Target, ribosome-binding factor A from Eubacteriales: MANYRGGRINEEVRREISVIIRDEIKDPRMTAMVSITAVKVTKDLRYAKVFVSIFGKNEDEKNETFAALKSASGYIRKEIGQRINLRNTPQILFELDDSISYSMKIEELIEKAKEK

Starting design, a 63-residue minibinder: HMSEAEQKALVEREILRLLEKSESNPPERRRHFRFIVAQFLLDGPSLRGAREFYRIFKRLVEQ

Predicted complex (target, then binder):
């Protein structure tokens, strides 16, 4: 079994937050590109640490985009509660991850997308 | 006319075209663009999300 139960909630939350950010957040300060590199949900489901990589033209654009993300955390929490059946809806805590991995996995994902 | 799925596929093709255009950038910038596009495709946002991604990505590539 390639996947185990302990990692599934983190990945479910990661995917849903990623979709919410792209589909639902309309703050005009969201001018930089956001990717979620990891999500770590606490066992009691009180918190979800969401590590993000932000890529834009400069540090000011990155910082404004990060501020917009933080201001949206309440909305994102609400949407997560509607989209995922959890016993408790975690508070969303965003953290910057400036150490984005440039692994060979990135090249594989791009090649798979081109094959479709 | 085109379904939402068909419209989304066209937007995704345009995103991939922009990625190819960006190949002339320095290696670190190319890696960031590849990562961002890969994550977008993996996560599969809606047609609206794809259009927003395209708009932002186009601006970053064409600056």
């Amino acid at each position: 079994m390639a996947n185990y139960r302990g990692g599934r909630i983190n990945e479910e939350v990661r995917r849903e937050i990623s979709v919410i950010i792209r589909d639902e957040i309309k703050d005009p300060r969201m001018t930089a590109m956001v990717s979620i590199t990891a999500v770590k949900v606490t066992k009691d489901l009180r918190y979800a640490k969401v590590f993000v990589s932000i890529f834009g033209k400069n540090e000011d654009e990155k910082n404004e985009t990060f501020a917009a993300l933080k201001s949206a955390s309440g909305y994102i929490r609400k949407e997560i509660g509607q989209r995922i059946n959890l016993r408790n809806t975690p508070q969303i805590l965003f953290e910057l991850d400036d150490s984005i991995s440039y692994s060979m996995k990135i090249e594989e994902l791009i090649e798979k997308a081109k094959e479709k | 006319h085109m379904s939402e799925a068909e419209q989304k596929a066209l937007v995704e093709r345009e995103i991939l075209r922009l990625l190819e255009k960006s190949e002339s950038n320095p290696p670190e910038r190319r890696r960031h663009f590849r990562f961002i596009v890969a994550q977008f495709l993996l996560d599969g946002p809606s047609l609206r999300g794809a259009r927003e991604f395209y708009r932002i990505f186009k601006r970053l590539v064409e600056q």

The site spanned strands, loops and flanking helices of the target. From binder helix 2, Arg29, His32 and Phe33 gathered around target Phe55, while binder Phe35 lay against target Ser35, Thr37, Ile100 and Ile106. Target Met33, on a strand, was surrounded by binder Ile36 and by Phe53, Ile56, Phe57 and Leu60 of binder helix 3. Binder Asp43 and the following loop met a polar helical face formed by target Arg14, Ser18, Arg22 and Asp23.

All structures and effects described here came from computational prediction, and none was measured in an experiment. Each step made an edit to the working design, the highest-ranked sequence up to that point, and was compared with it.

In step 1, His32Asn was predicted to be deleterious and was not kept. Binder His32, in helix 2, had rested against target Phe55, and the variant could not be placed on the target with confidence. Asparagine remains polar but lacks the flat imidazole ring, which may have been needed to fit against the aromatic side chain.

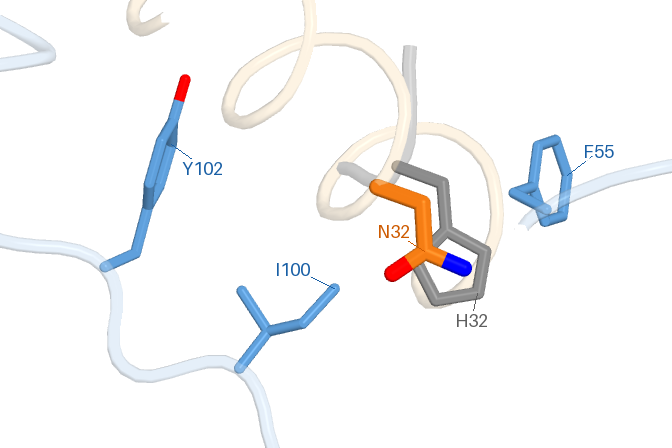
His32Asn, with the old binder side chain in gray, the new one in orange, and target Phe55, Ile100 and Tyr102 in blue. Only one of the repeated predictions is pictured each time, with dashes for its possible hydrogen bonds; only those that persist from model to model count as bonds in the text.

Step 2, Gln39Tyr, ranked far lower than the working design. Binder Gln39, in helix 2, had only grazed target Arg14, Ser35 and Ile36, yet no reliable complex was obtained with tyrosine. A bulky, rigid ring may not have fitted where this helix passed the target strand, so light contact need not have meant spare room.

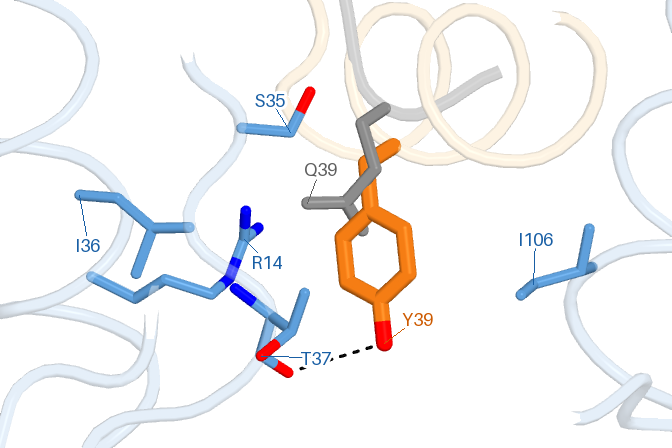
Gln39Tyr, shown with target Arg14, Ser35, Ile36, Thr37 and Ile106.

Glu52Arg, in step 3, gave a better predicted binder, which became the working design. The glutamate in binder helix 3 had made no lasting contact with the target, whereas arginine formed hydrogen bonds to the backbone of target Ile21 and Ile25. Backbone carbonyls need a hydrogen-bond donor, which arginine provides at the end of a long side chain and glutamate does not. This probably outweighed the accompanying loss of packing between binder Ala38 and target Ile110.

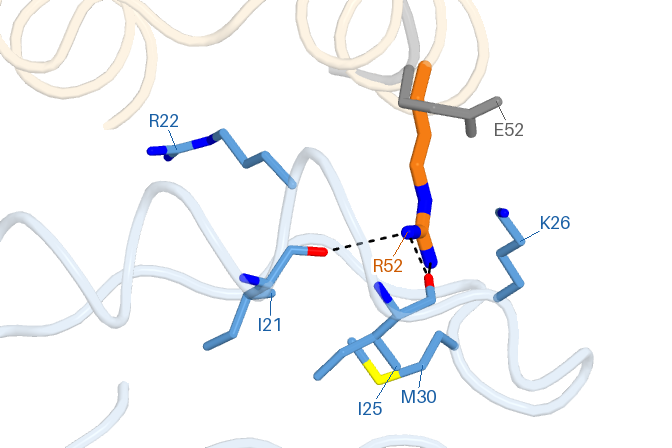
Glu52Arg, shown with target Ile21, Arg22, Ile25, Lys26 and Met30.

In step 4, the binder edit Ile36Ala had a large positive predicted effect and was carried forward. This helix 2 position touched target Met33 both before and after, but its neighbours changed. Binder Phe33 gained packing against target Met33, binder Phe35 against target Thr37, and binder Gln39 against target Ile36, while binder Phe53 lost contact with target Arg22. The smaller, helix-favoring alanine plausibly let helix 2 settle more closely onto the target strand.

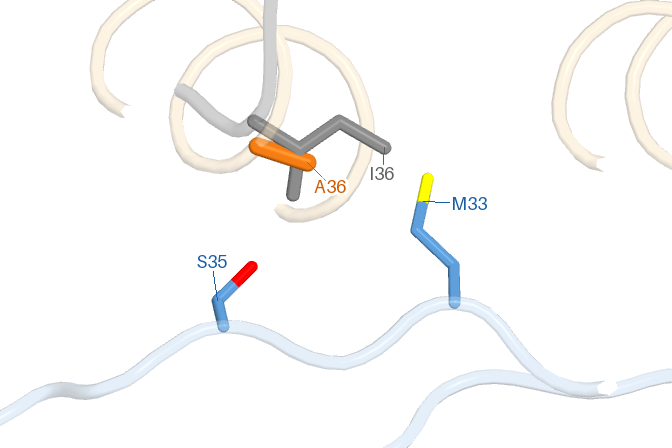
The binder edit Ile36Ala beside target Met33 and Ser35.

Step 5, Pro27Glu, was predicted to be strongly deleterious. Binder Pro27 had no persistent target partner, and the variant's placement was uncertain, so contacts did not explain the result. One possibility is that proline near the start of helix 2 helped set the local backbone geometry.

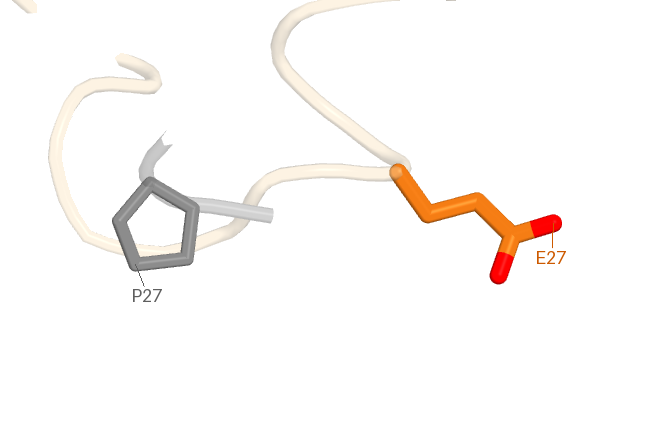
Pro27Glu, with the variant overlaid on the earlier design's pose and no target residue near enough to draw.

With Gln39Leu, in step 6, the design was predicted to bind more weakly. In the working design, binder Gln39 now lay against target Ile36 and formed a hydrogen bond to its backbone. Leucine only brushed target Arg14, Arg22, Ser35 and Ile36. Its hydrocarbon side chain cannot bond to a strand's backbone as an amide can, which probably accounted for the drop.

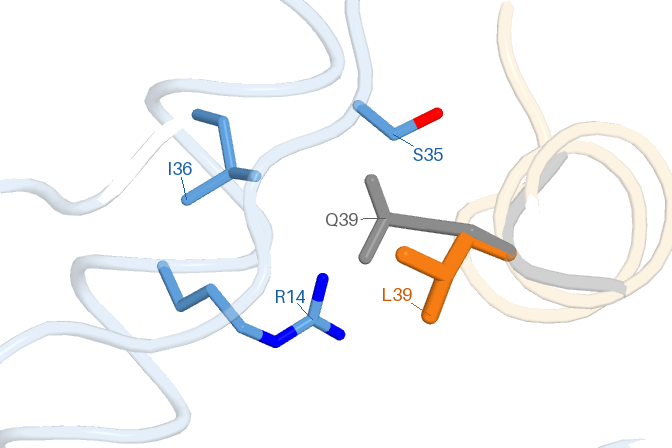
Gln39Leu near target Arg14, Ser35 and Ile36, with the old binder overlaid on the new pose.

Step 7, Phe53Val, produced a much poorer predicted binder. Binder Phe53, in helix 3, had been part of the nonpolar cluster around target Met33, and the valine variant had no dependable binding arrangement. Valine is much shorter and is less suited to helices because it branches at the beta carbon. It may have left a gap in the cluster or unsettled the binder's own packing.

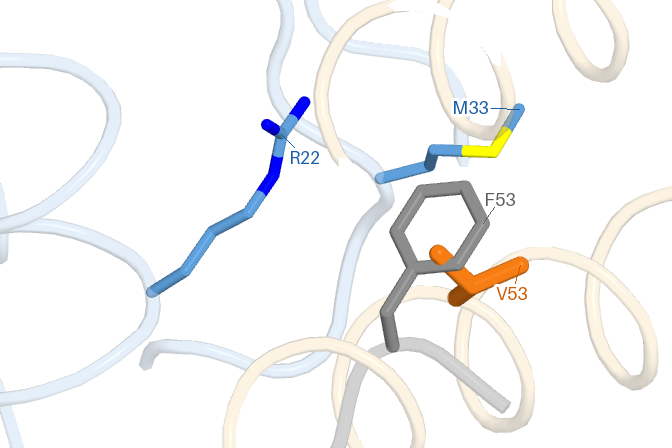
Phe53Val near target Arg22 and Met33, with the variant overlaid on the earlier design's pose.

Pro45Arg ranked far lower in step 8. Binder Pro45, in the loop between helices 2 and 3, had leaned on target Arg22, whereas arginine found no stable partner. Binder Asp43 also lost its packing against target Arg15. A new salt bridge from binder Arg34 to target Glu107 and contact between binder Leu41 and target Ala113 did not compensate. A long, positive side chain was probably a poor match for this arginine-rich target helix.

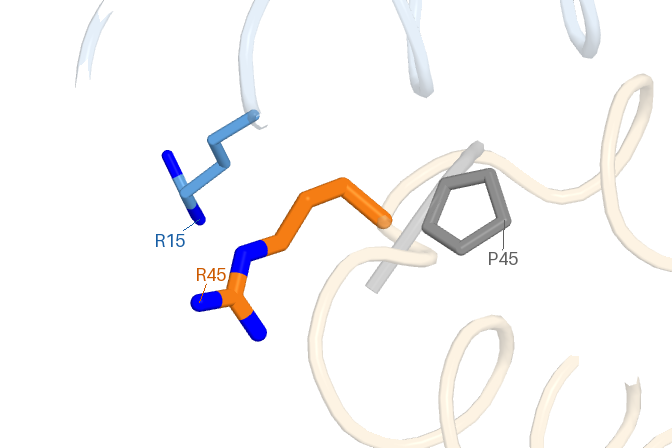
Pro45Arg near target Arg15, with the old binder overlaid on the new pose.

In step 9, the predicted effect of Arg59Tyr was negative. Binder Arg59, in helix 3, had formed a salt bridge with target Glu61 and a hydrogen bond to the backbone of target Thr31, while lying against target Lys57. Tyrosine kept only the Lys57 contact, suggesting that the charge and hydrogen bonding of arginine contributed something that bulk alone could not.

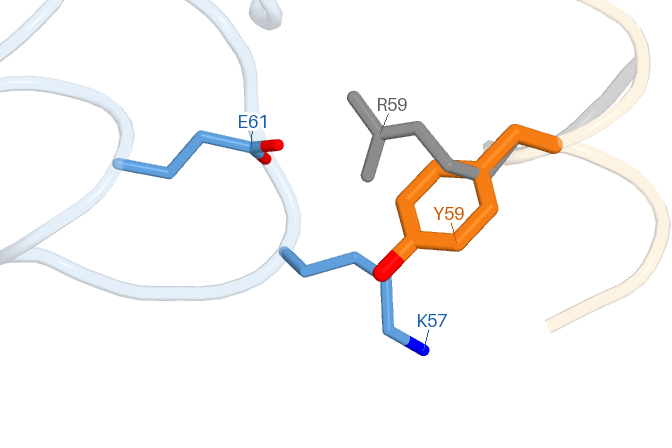
Arg59Tyr near target Lys57 and Glu61, with the old binder overlaid on the new pose.

Step 10, Arg48Ser, was predicted to be neutral, and the working design retained arginine. In helix 3, binder Arg48 had bonded to the backbone of target Asp23 and paired with target Glu24, but it also sat near the positive charge of target Lys26. Serine made no sustained contact. Attraction and repulsion may have roughly cancelled, so that removing both changed little.

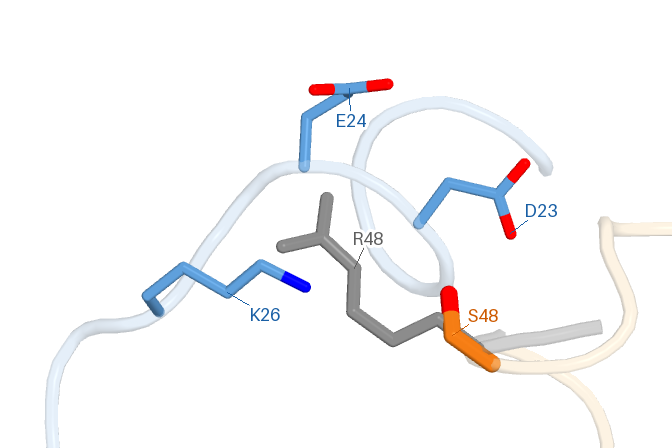
Arg48Ser, shown with target Asp23, Glu24 and Lys26.

Gln39Met, in step 11, ranked lower. Methionine is about as long as glutamine, but it lost the hydrogen bond to the backbone of target Ile36 and made only glancing contact with that residue and target Arg14 and Arg22. Binder Leu16 gained contacts with target Ala113 and Lys114, as did binder Leu19 with target Ile110, but these apparently did not make up for the missing amide.

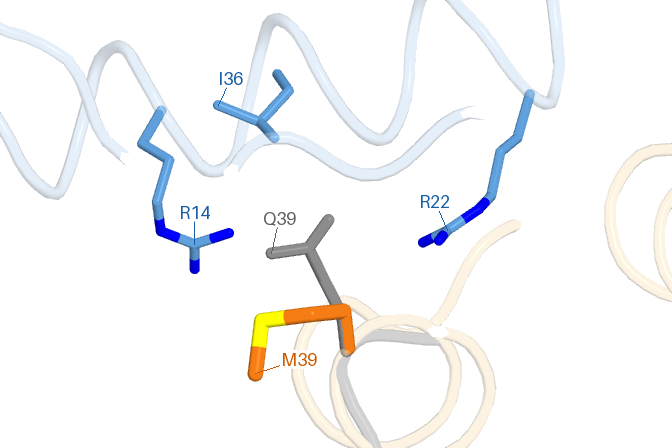
Gln39Met near target Arg14, Arg22 and Ile36, with the old binder overlaid on the new pose.

In step 12, Arg31Glu left the ranking essentially unchanged and was not adopted. Binder Arg31, in helix 2, had skimmed target Ile100 and Ser103, and glutamate skimmed only Ile100. Tolerance of a charge reversal was consistent with a position at the margin of the interface.

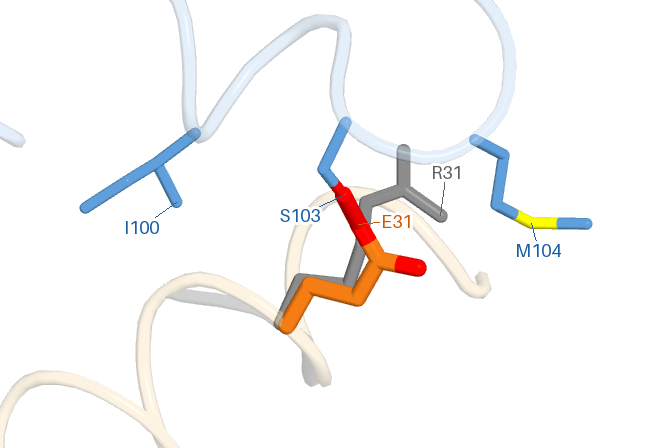
Arg31Glu, shown with target Ile100, Ser103 and Met104.

The variant in step 13, Phe53Ile, was predicted to bind far more weakly. Where binder Phe53 had contacted target Met33, isoleucine, like valine, gave no trustworthy model of the complex. Hydrophobicity alone therefore seemed insufficient. Since both replacements were beta-branched, the loss of the large ring could not be separated from a possible cost to the helix.

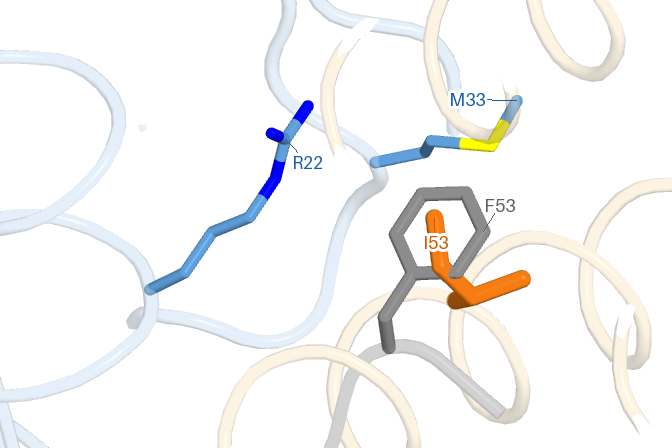
Phe53Ile near target Arg22 and Met33, with the variant overlaid on the earlier design's pose.

Step 14, Ile56Leu, yielded a poorer predicted binder. Binder Ile56, in helix 3, had rested on target Met33, and leucine reached target Thr31 and Ala32 as well. Binder Arg34, Leu41 and Arg52 gained contacts with target Ile110, Ala113 and the Arg22 backbone, respectively, but binder Leu60 lost its contact with target Phe55. That loss may have mattered, although the contacts offered no clear explanation.

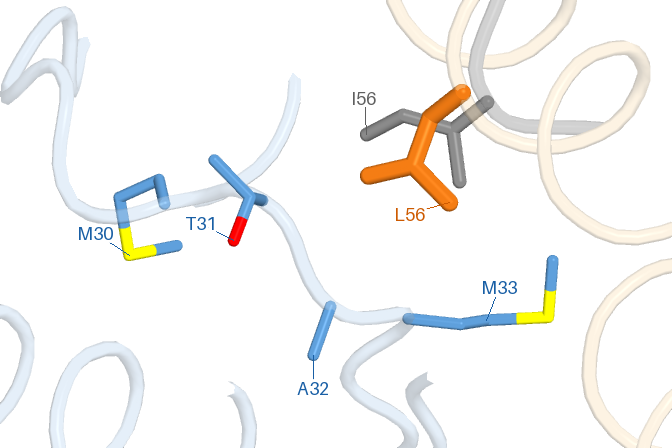
Ile56Leu, shown with target Met30, Thr31, Ala32 and Met33.

In step 15, Pro45Ser was predicted to be beneficial and joined Glu52Arg and Ile36Ala in the working design. Serine preserved the packing against target Arg22, and the backbone of neighbouring binder Gly44 gained a hydrogen bond to the same residue. Removing the proline ring may have let the loop adjust. Arginine had also removed the ring and ranked far lower, so the small size and lack of charge of serine probably mattered too.

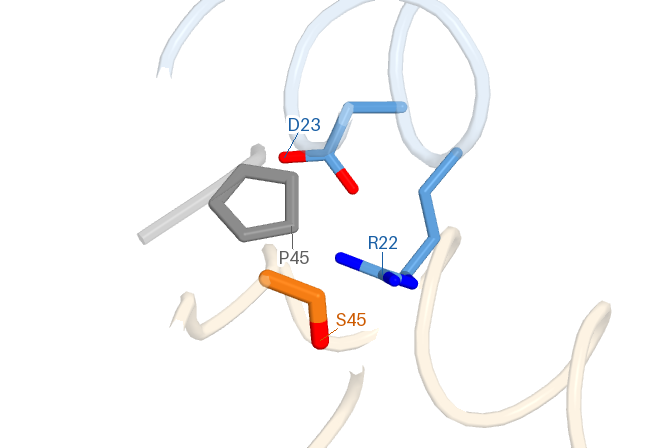
Pro45Ser beside target Arg22 and Asp23.

Phe40Tyr, in step 16, ranked about level with the working design and was not kept. Either ring at this helix 2 position lay against target Arg22. Aromatic faces pack well against arginine, and the added hydroxyl appeared to make little difference, as did a new hydrogen bond from binder Arg48 to the backbone of target Asp23.

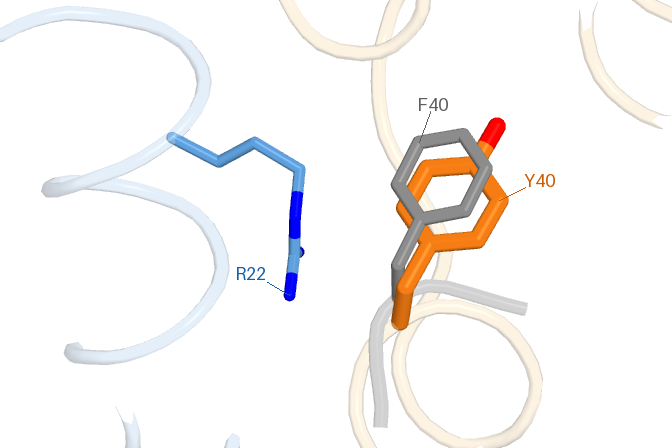
Phe40Tyr beside target Arg22.

Step 17, Phe35Arg, had a large negative predicted effect. Binder Phe35, in helix 2, had covered target Ser35, Thr37 and Tyr102, and the variant could not be positioned reliably. This uncharged patch probably suited a flat, nonpolar ring better than a flexible cation, which would have to shed water with no acidic partner among those residues.

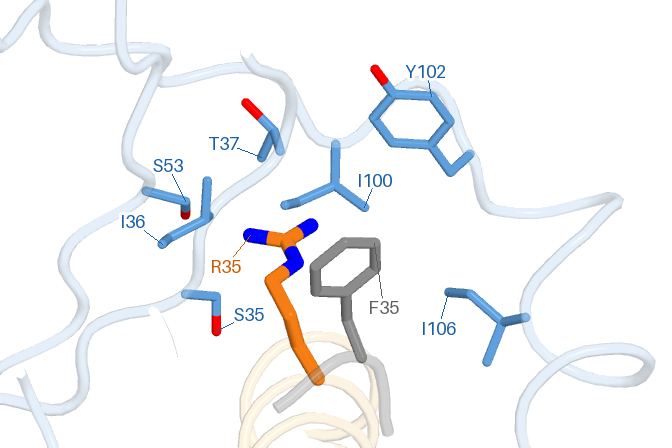
Phe35Arg near target Ser35, Thr37, Ile100, Tyr102 and Ile106, with the variant overlaid on the earlier design's pose.

In step 18, Leu41Glu was predicted to be neutral, leaving the working design as it was. Binder Leu41, in helix 2, had touched target Ala113, whereas glutamate had no consistent partner. This small hydrophobic contact seemed to contribute little.

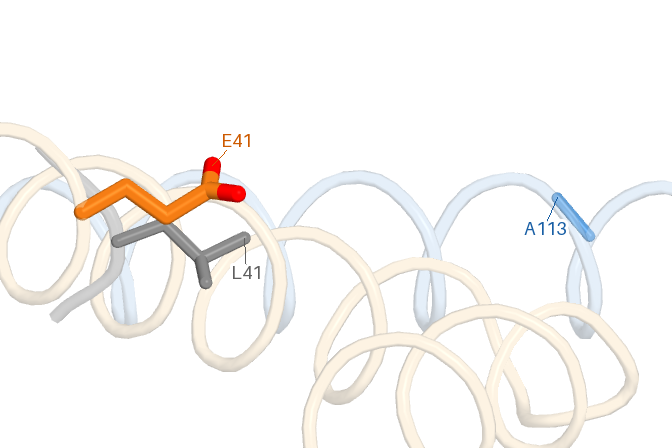
Leu41Glu beside target Ala113.

Step 19 repeated Gln39Met, now in the design carrying Ser45, and it again ranked lower. The packing and backbone hydrogen bond at target Ile36 gave way to faint contacts with target Arg14, Arg22, Ser35 and Ile36. Binder Leu19 gained contact with target Ile110, and binder Arg34 formed a salt bridge with target Glu107, without offsetting the loss. The same result in both backgrounds supported a role for the glutamine amide.

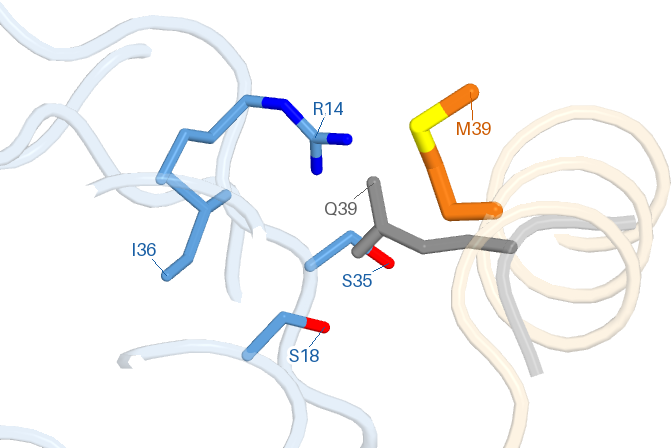
Gln39Met, shown with target Arg14, Ser18, Ser35 and Ile36.

The best design overall was the one from step 15, which combined Ile36Ala, Pro45Ser and Glu52Arg. It ranked far higher than the starting design, and its interface was predicted with confidence.

Final design: HMSEAEQKALVEREILRLLEKSESNPPERRRHFRFAVAQFLLDGSSLRGARRFYRIFKRLVEQ

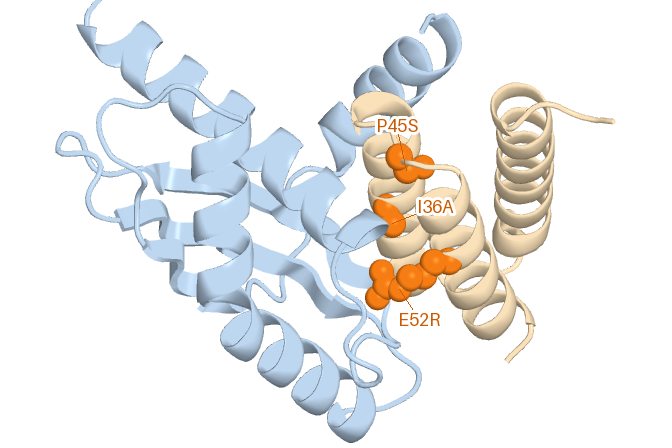
The whole final complex, with the target in pale blue, the binder in pale orange, and the side chains changed by Ile36Ala, Pro45Ser and Glu52Arg as orange spheres.

Taken together, the predictions favored a binder that fitted closely around target Met33 and Phe55. On the binder, this meant a small alanine at position 36, a large phenylalanine at 53, isoleucine over leucine at 56 and histidine over asparagine at 32, with Phe35 covering the adjacent strand surface. Binder Arg29, Phe33, Phe57 and Leu60 completed this region but were not varied.

Around it, the predictions favored polar binder side chains that reached the target backbone: Gln39 to target Ile36, Arg52 to target Ile21 and Met30 in the final model, and Arg59 to target Thr31, with a salt bridge to target Glu61. Beside target Arg22, they favored a small, uncharged serine at binder position 45 and accepted either phenylalanine or tyrosine at 40. Binder Asp43 and Ser46, also unvaried, supplied further polar contacts to that target helix.

The changes to avoid, by these predictions, were nonpolar or aromatic replacements for binder Gln39, smaller beta-branched residues at 53, arginine at 35 or 45, tyrosine at 59 and glutamate in place of Pro27. Binder positions 31, 41 and 48 each tolerated the substitution tried and appeared to offer more freedom.